# A minibinder against acylphosphatase from *Agrobacterium larrymoorei*

The target is acylphosphatase from *Agrobacterium larrymoorei*; the sequence used may be one domain of it.

Target sequence: MVISHHQFPAPDHPWDNGPAIRKERMTILGSLDTRSFLPWINRHAAKLGLEQHIQHADQARIELILSGPVELIDAMEMGCSLGPINVWVEDIQRAEAVDQSV

Starting binder sequence: MSLEEFAEFLEGPEAIKFIRVYLKYKKKAESEGREEEFINLLKSFIKEDMPGMDPEVKSEIMKELDKELEEVRKKQ

A model of the two together, with the target as the first chain:
């Protein structure tokens, strides 16, 4: 019996003692050009491997739900604070999400 | 050169946003012992995800971040 193992098999529980999955609401406040910022948010959350669902978006406030390891949600917060050119972020607030599953 | 002097040397709102975010998260990273991690994360965002930033501004920011990374490593 010959088995080819070109790649390492992924463990079934890669984060049991590491990155617990958190669900957080992130509120971004500022002067927000949503036409450029919403695609940017979607792209950056995907790069980080975070699930995200935008709950509200206007020129002053974006609310989104993020699901993933807390270290990656930290990275998403820092990235959103930078944002694209037409975005000026004044504050980002984070809270544990208490809503039903979306 | 200090980080604030570096930021004043750079032109445009991209540099101002960068230094604000850097200063905001640097203090948190210092208190948690995660400075190298946060510097590398900033480099990643600037390199890959700031499409409106002037390439010369990107290059100067990347050089400054490398200097900060070396300073953090000396602290260890």
């Amino acid at each position: 019996m010959v088995i080819s193992h070109h790649q390492f098999p992924a463990p079934d529980h890669p984060w049991d003692n590491g990155p617990a999955i958190r669900k957080e609401r992130m509120t971004i406040l500022g002067s927000l050009d949503t036409r450029s910022f919403l695609p940017w948010i979607n792209r950056h959350a995907a790069k980080l491997g975070l699930e995200q669902h935008i709950q509200h978006a206007d020129q002053a406030r974006i609310e989104l739900i993020l699901s993933g390891p807390v270290e990656l949600i930290d990275a998403m917060e820092m990235g959103c604070s930078l944002g694209p050119i037409n975005v000026w972020v004044e504050d980002i607030q984070r809270a544990e999400a208490v809503d039903q599953s979306v | 050169m200090s980080l604030e002097e570096f930021a004043e040397f750079l032109e445009g709102p991209e540099a101002i946003k960068f230094i604000r975010v850097y200063l905001k998260y640097k203090k948190k990273a210092e208190s948690e012992g995660r400075e190298e991690e946060f510097i590398n994360l900033l480099k990643s965002f600037i390199k890959e995800d700031m499409p409106g930033m002037d390439p010369e501004v990107k290059s100067e920011i990347m050089k400054e971040l490398d200097k900060e990374l070396e300073e953090v490593r000396k602290k260890q």

Every structure and every effect on binding described here is a structure prediction model's reasonable guess, not a laboratory measurement.

## Helices 2 and 3 over Met78 and Leu82

Here the replacements Phe18→Glu and Leu42→Met were examined together. Binding to the target was predicted to be greatly diminished by them. In the working design, the binder's Phe18, on helix 2, lay lightly against the target's Leu82, while Leu42, on helix 3, packed against the target's Met78. The variant could not be placed reliably, so its new contacts are unknown. A likely factor is the negative charge that glutamate brought close to greasy Leu82. The working design stayed as it was.

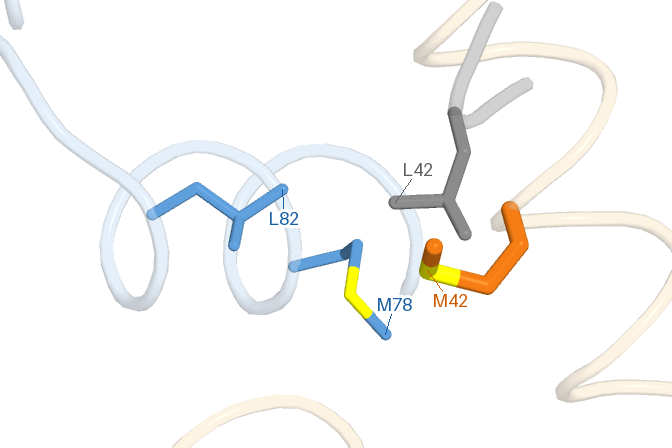
Leu42→Met in the binder, with the old side chain in gray, the new one in orange and the target's Met78 and Leu82 in blue. In every panel, a dashed line is a polar contact in that particular model; only those that persist from model to model count as bonds in the text.

Status of Lys24→Leu with Leu42→Val: predicted affinity diminished versus the working design. Lys24, on helix 2, had sat loosely near the target's Glu77 and Ser81, and Leu42 had covered Met78. No trustworthy arrangement emerged for either new side chain. Leucine cannot offer Glu77 a positive charge, which may have contributed, though valine's smaller size at 42 could matter as much. Neither replacement was kept.

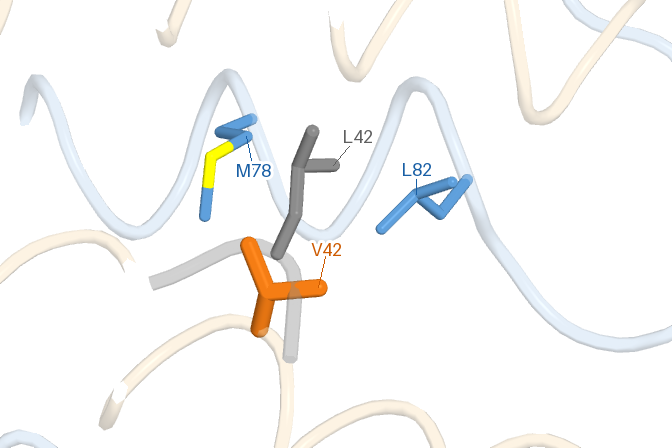
Leu42→Val in the binder, beside the target's Met78 and Leu82.

Looking at Leu41→Ile and Phe45→Ser, both on helix 3, the predicted binding verdict was neutral. Ile41 kept the packing that Leu41 had made on the target's Ala75 and Met78. Phe45 had packed on the target's His44, Gly79 and Leu82, and the small, polar Ser45 only grazed them. The contacts do not explain why that loss cost so little. The working design was left unchanged.

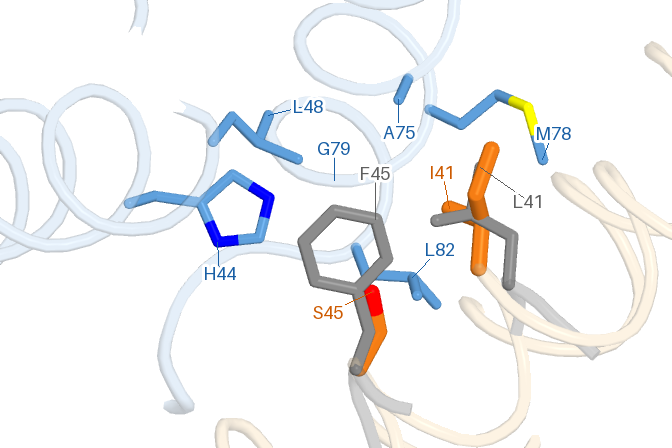
Leu41→Ile and Phe45→Ser in the binder, near the target's His44, Ala75, Met78, Gly79 and Leu82.

Predicted binding verdict, Glu14→Ala, Val21→Thr, Leu41→Phe and Leu42→Tyr in the binder: worsened. On helix 2, Glu14 had packed on the target's Ile85 and Val21 on Ser81 and Leu82. On helix 3, Leu41 had covered Ala75 and Met78, with Leu42 also on Met78. The model gave no dependable position for the replacements. Threonine is more polar than valine and so probably suited Leu82 less well, but four simultaneous changes cannot be untangled. The variant was set aside.

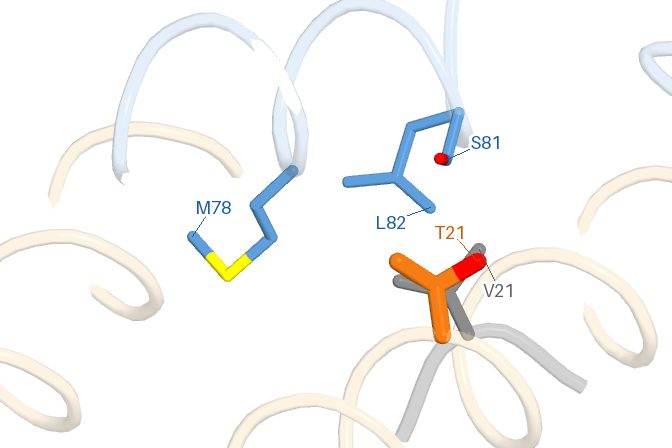
Val21→Thr in the binder, facing the target's Met78, Ser81 and Leu82.

## The charged contacts and position 45

Relative to the working design, Arg20→Glu, Arg34→Gln and Asp49→Ser were predicted to weaken the association with the target severely. Arg20, on helix 2, had packed on the target's Trp88 while its side chain hydrogen-bonded to the backbone of Val89. Arg34, in a loop, had formed a salt bridge with Asp74. Asp49, on helix 3, had hydrogen-bonded to His44 and paired with Lys47. The variant's own interface was not resolved with confidence. Each replacement removed or reversed a charge, which plausibly cost those attractions. The earlier binder remained the reference.

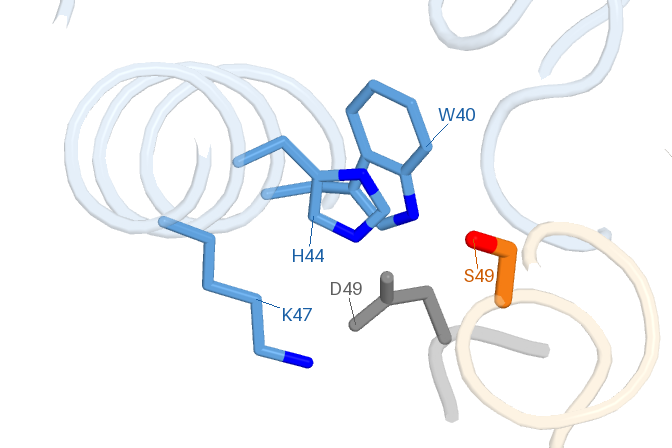
Asp49→Ser in the binder, with the variant laid onto the earlier design's pose, near the target's Trp40, His44 and Lys47.

Here Asn40→Leu, Leu41→Val and Phe45→Leu, all on helix 3, were examined. Binding to the target was predicted to be enhanced by them. Position 40 had no steady target contact before or after. Val41 preserved the packing on the target's Ala75 and Met78. Leu45 kept Gly79 and Leu82, gave up His44 and gained Met78, while the unchanged Asp49 picked up a hydrogen bond to the target's Trp40. Compact, greasy leucine probably suits Met78 and Leu82, but the gain belongs to the set. All three replacements were carried forward.

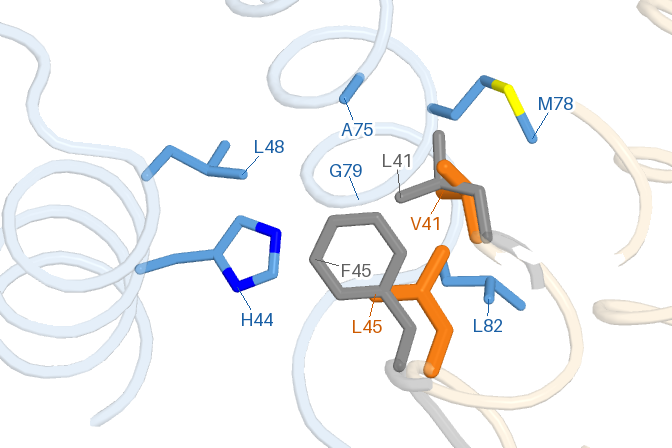
Leu41→Val and Phe45→Leu in the binder, near the target's His44, Ala75, Met78, Gly79 and Leu82.

Status of Lys24→Arg, Arg34→Ala and Leu45→Ile: predicted affinity diminished greatly versus the working design. Lys24 had lain loosely near the target's Glu77, Ser81, Asp91 and Ile92. Arg34 had held its salt bridge to Asp74, and Leu45 had packed on Met78, Gly79 and Leu82. Where the new side chains would settle was left uncertain. Alanine has no charge with which to answer Asp74, a probable part of the loss. None of the three went forward.

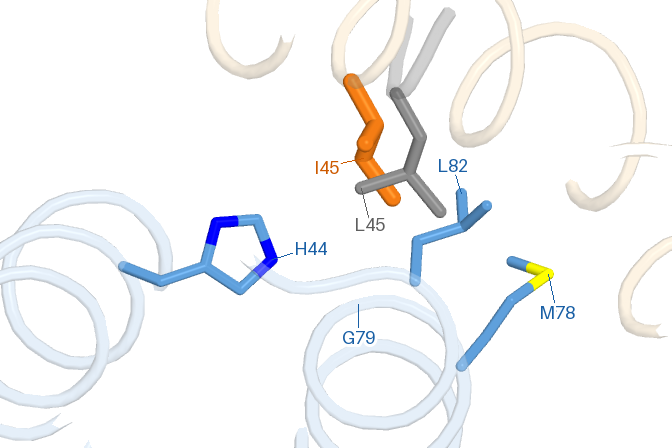
Leu45→Ile in the binder, near the target's His44, Met78, Gly79 and Leu82.

## Around Met78 and Glu77

Looking at Pro13→Leu, Lys28→Leu and Leu42→Phe, the predicted binding verdict was unfavorable. Position 13, on helix 2, had no steady target contact in either version. Lys28, also on helix 2, had been loosely near the target's Asp74, and Leu28 lost even that. On helix 3, Leu42 had packed on Met78, whereas Phe42 made only slight contact with Leu82. Phenylalanine's larger ring may not fit where leucine had. The working design stood.

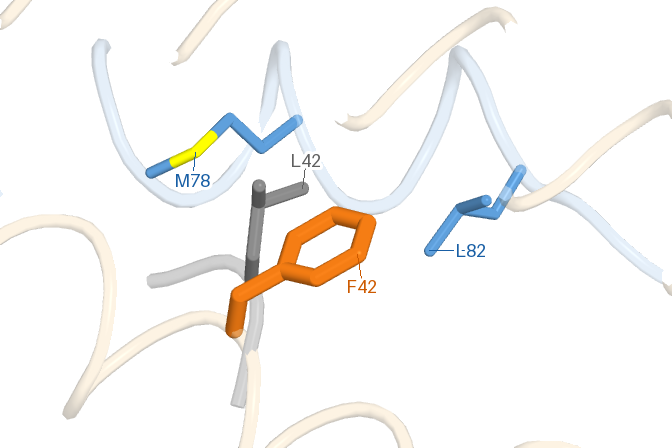
Leu42→Phe in the binder, beside the target's Met78 and Leu82.

Predicted binding verdict, Phe18→Leu and Tyr25→Lys in the binder: much worsened. Both positions are on helix 2. Phe18 had touched the target's Leu82 lightly, while Tyr25 had hydrogen-bonded to Glu77 and Ser81 and packed on Glu77 and Met78. The variant's contacts could not be read reliably. Lysine could still attract Glu77, but it lacks tyrosine's aromatic ring, which may be what Met78 missed. The pair was dropped.

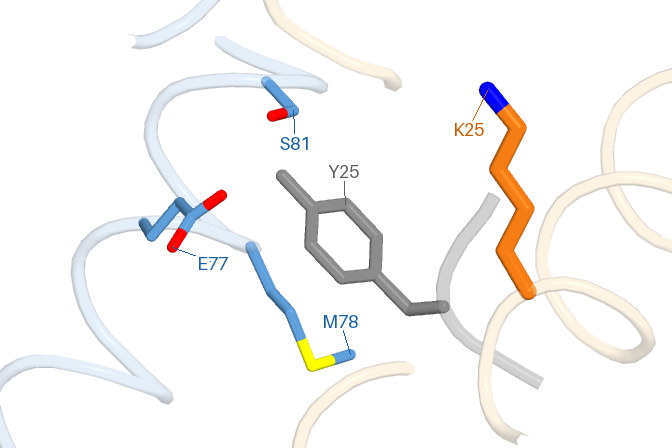
Tyr25→Lys in the binder, with the variant laid onto the earlier design's pose, near the target's Glu77, Met78 and Ser81.

Relative to the working design, Leu10→Val and Phe38→Tyr were predicted to strengthen the association with the target greatly. Position 10, in a loop, had no steady target contact before or after, and Tyr38, on helix 3, packed on the target's Met78 just as Phe38 had. The changes appeared at unedited binder residues: Phe18 now packed on Leu82 and Lys28 formed a salt bridge with Glu77, while Asp49 lost its hydrogen bond to Trp40. The edited positions' own contacts do not explain so large a gain. Both replacements joined the working design.

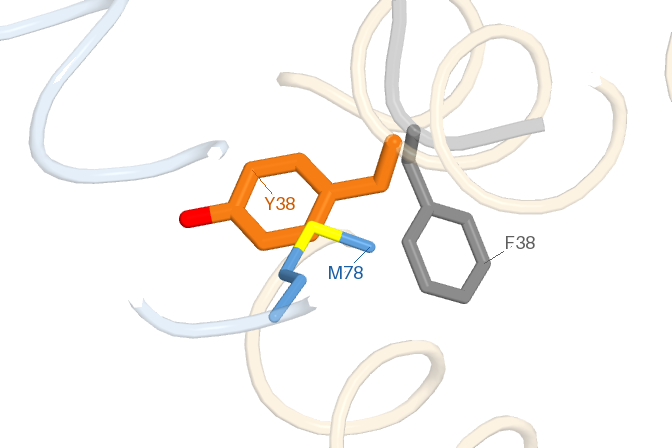
Phe38→Tyr in the binder, against the target's Met78.

Here Arg20→Trp and Tyr25→Ile, both on helix 2, were examined. Binding to the target was predicted to be greatly diminished by them. Arg20 had combined packing on the target's Trp88 with a hydrogen bond to the backbone of Val89. Tyr25 had hydrogen-bonded to Glu77 and Ser81 and packed on both, as well as on Met78. The replacements' positions remained unclear. Isoleucine cannot form tyrosine's side-chain hydrogen bonds, a likely contributor. The working design was retained.

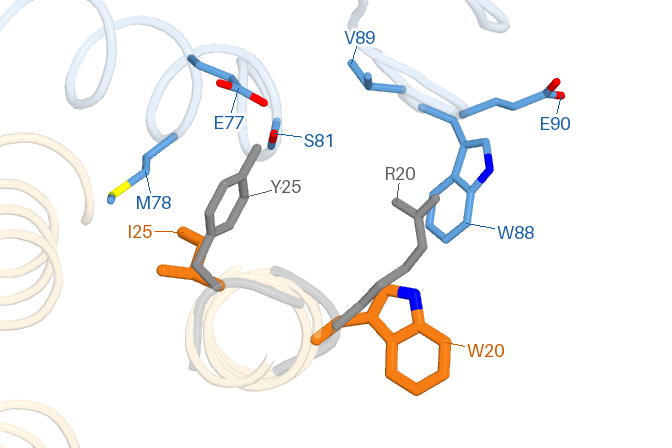
Arg20→Trp and Tyr25→Ile in the binder, near the target's Glu77, Met78, Ser81, Trp88, Val89 and Glu90.

Status of Phe18→Leu, Lys28→Leu, Tyr38→Leu and Val41→Gln: predicted affinity diminished greatly versus the working design. Leu18 still packed on the target's Leu82, and Leu38 still packed on Met78. Leu28, however, lost the salt bridge to Glu77, although it also escaped the like charge of the target's Arg94. Gln41 held Met78 but not Ala75, and the unchanged Tyr25 no longer packed on Ser81. Losing the charge pairing with Glu77 probably hurt. The four replacements were discarded.

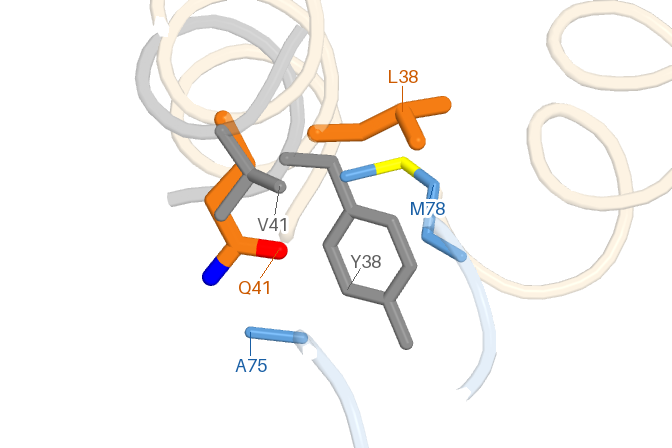
Tyr38→Leu and Val41→Gln in the binder, near the target's Ala75 and Met78.

## Lys17 at the loop and the Lys47 side

Looking at Lys17→Phe, Arg34→His and Tyr38→Gln, the predicted binding verdict was strongly unfavorable. The side chain of Lys17, on helix 2, had hydrogen-bonded to the backbone of the target's Leu82, Gly83, Pro84 and Val87 while packing on Leu82 and Trp88. Arg34 had paired with Asp74, and Tyr38 had covered Met78. The new contacts could not be established. Phenylalanine's side chain cannot make lysine's hydrogen bonds, which may account for part of the drop. The working design did not change.

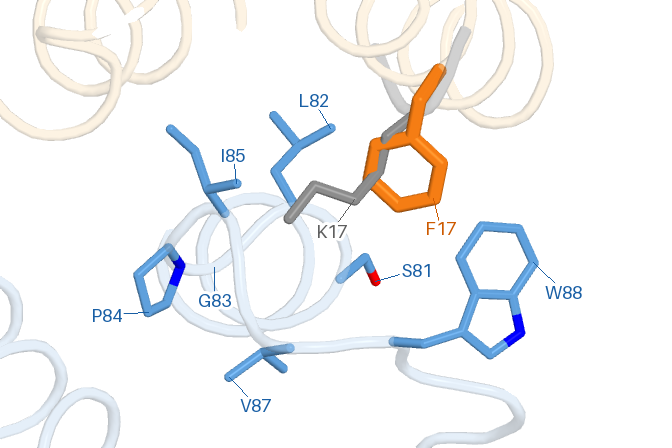
Lys17→Phe in the binder, near the target's Leu82, Gly83, Pro84, Val87 and Trp88.

Predicted binding verdict, Arg20→Ala, Val21→Ile, Leu45→Phe and Asp49→Glu in the binder: much worsened. Arg20 had engaged the target's Trp88 and Val89, Val21 had packed on Ser81 and Leu82, and Leu45 on Met78, Gly79 and Leu82. Asp49 had packed on Trp40 and His44, hydrogen-bonded to His44, and formed salt bridges with Arg43 and Lys47. The model did not settle on a pose. Alanine is too small and uncharged to replace arginine's contacts, a plausible cause; glutamate kept its charge, so charge loss at 49 is not one. The set was rejected.

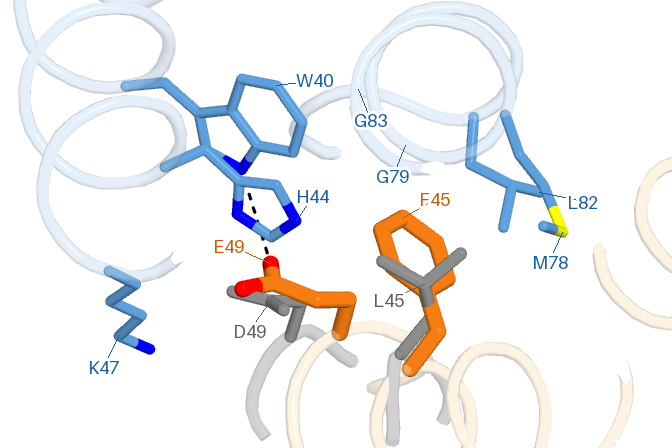
Leu45→Phe and Asp49→Glu in the binder, near the target's Trp40, His44, Lys47, Met78, Gly79 and Leu82.

Relative to the working design, Glu37→Met, Ile46→Leu, Glu48→Asn and Met50→Val were predicted to strengthen the association with the target greatly. On helix 3, Glu37 had sat near the like-charged Asp74 of the target, and Met37 merely brushed it. Position 46 had no steady target contact in either version. Asn48 gave up Glu48's salt bridge to Lys47, while Val50, in a loop, kept the packing on Leu82. Relief of the repulsion at Asp74 may have helped, though no single replacement can claim the gain. All four were carried forward.

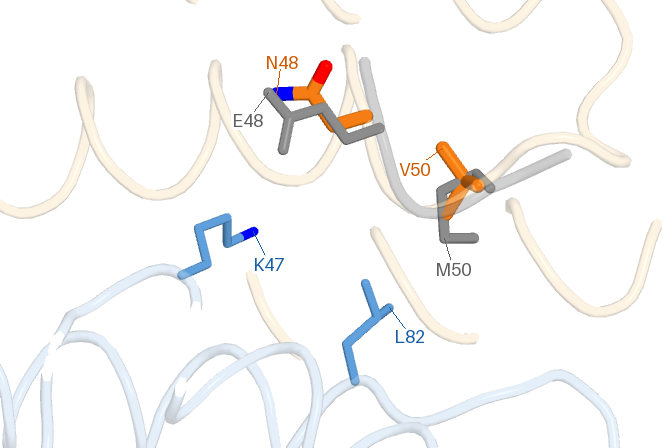
Glu48→Asn and Met50→Val in the binder, near the target's Lys47 and Leu82.

Here Lys17→Ala and Leu45→Glu were examined. Binding to the target was predicted to be greatly diminished by them. Lys17 had still been hydrogen-bonding to the backbone of the target's Leu82, Gly83, Pro84 and Val87 and packing on Leu82 and Trp88; Leu45 had packed on Met78, Gly79 and Leu82. No secure placement was found for either replacement. Glutamate's charge is poorly matched to Met78 and Leu82, which probably counted against it. The working design was kept.

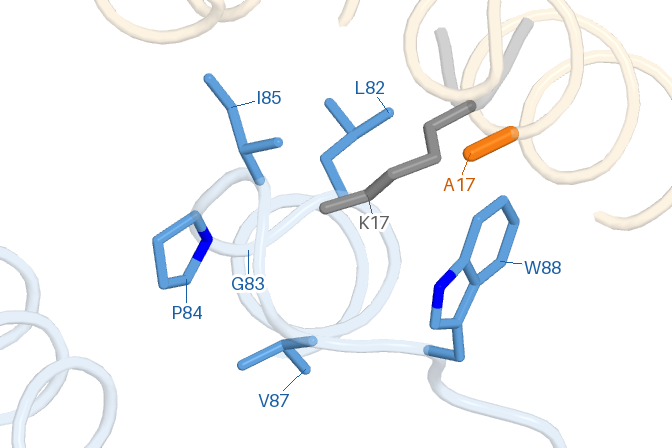
Lys17→Ala in the binder, near the target's Leu82, Gly83, Pro84, Val87 and Trp88.

Status of Lys17→Met and Val21→Ile, both on helix 2: predicted affinity diminished greatly versus the working design. Lys17 had made the same backbone hydrogen bonds and packing, and Val21 had packed on the target's Ser81 and Leu82. How the variant would sit was again unresolved. Methionine is long and greasy but cannot supply lysine's hydrogen bonds, a likely reason for some of the loss. Neither replacement was adopted.

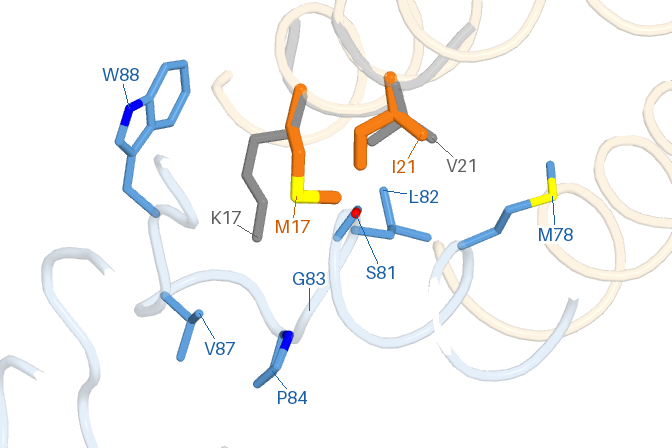
Lys17→Met and Val21→Ile in the binder, with the variant laid onto the earlier design's pose, near the target's Ser81, Leu82, Gly83, Pro84, Val87 and Trp88.

## What this target wants from a binder

The best design overall was the variant that introduced Met37, Leu46, Asn48 and Val50 on top of the replacements already carried forward. It was predicted to bind far better than the starting design.

Final binder sequence: MSLEEFAEFVEGPEAIKFIRVYLKYKKKAESEGREEMYILVLKSLLKNDVPGMDPEVKSEIMKELDKELEEVRKKQ

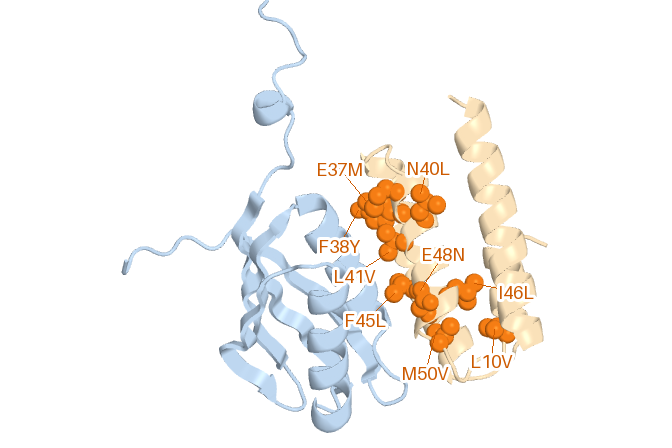
The whole final complex, with the target in pale blue, the binder in pale orange and the side chains that differ from the start as orange spheres.

The predictions favor a greasy center framed by well-placed charges. Against the target's Met78 and Leu82, they favor leucine at 42 and 45, valine at 21 and an aromatic residue at 18. Every substitute tried at 42 came with a predicted loss. At 41, leucine, isoleucine and valine all kept the packing on Ala75 and Met78, whereas glutamine and phenylalanine appeared only in losing sets. Tyrosine at 38 belonged to a gain, and tyrosine at 25 both packs and hydrogen-bonds beside Glu77 and Ser81.

Around that center, the predictions favor lysine at 17, for the exposed backbone from Leu82 to Val87, and arginine at 20, beside Trp88 and Val89. They also favor arginine at 34 to pair with Asp74, lysine at 28 to pair with Glu77, and aspartate at 49 for His44, Arg43 and Lys47. Aspartate's exact size may matter, since glutamate there was part of a losing set.

What to avoid is a charge buried against Met78 and Leu82, a negative residue near Asp74, and the loss of Lys17 or Arg20. The salt bridge from position 48 to Lys47 looks dispensable when Asp49 is present. Because replacements were always tested in company, these remain leanings for each position, not isolated effects.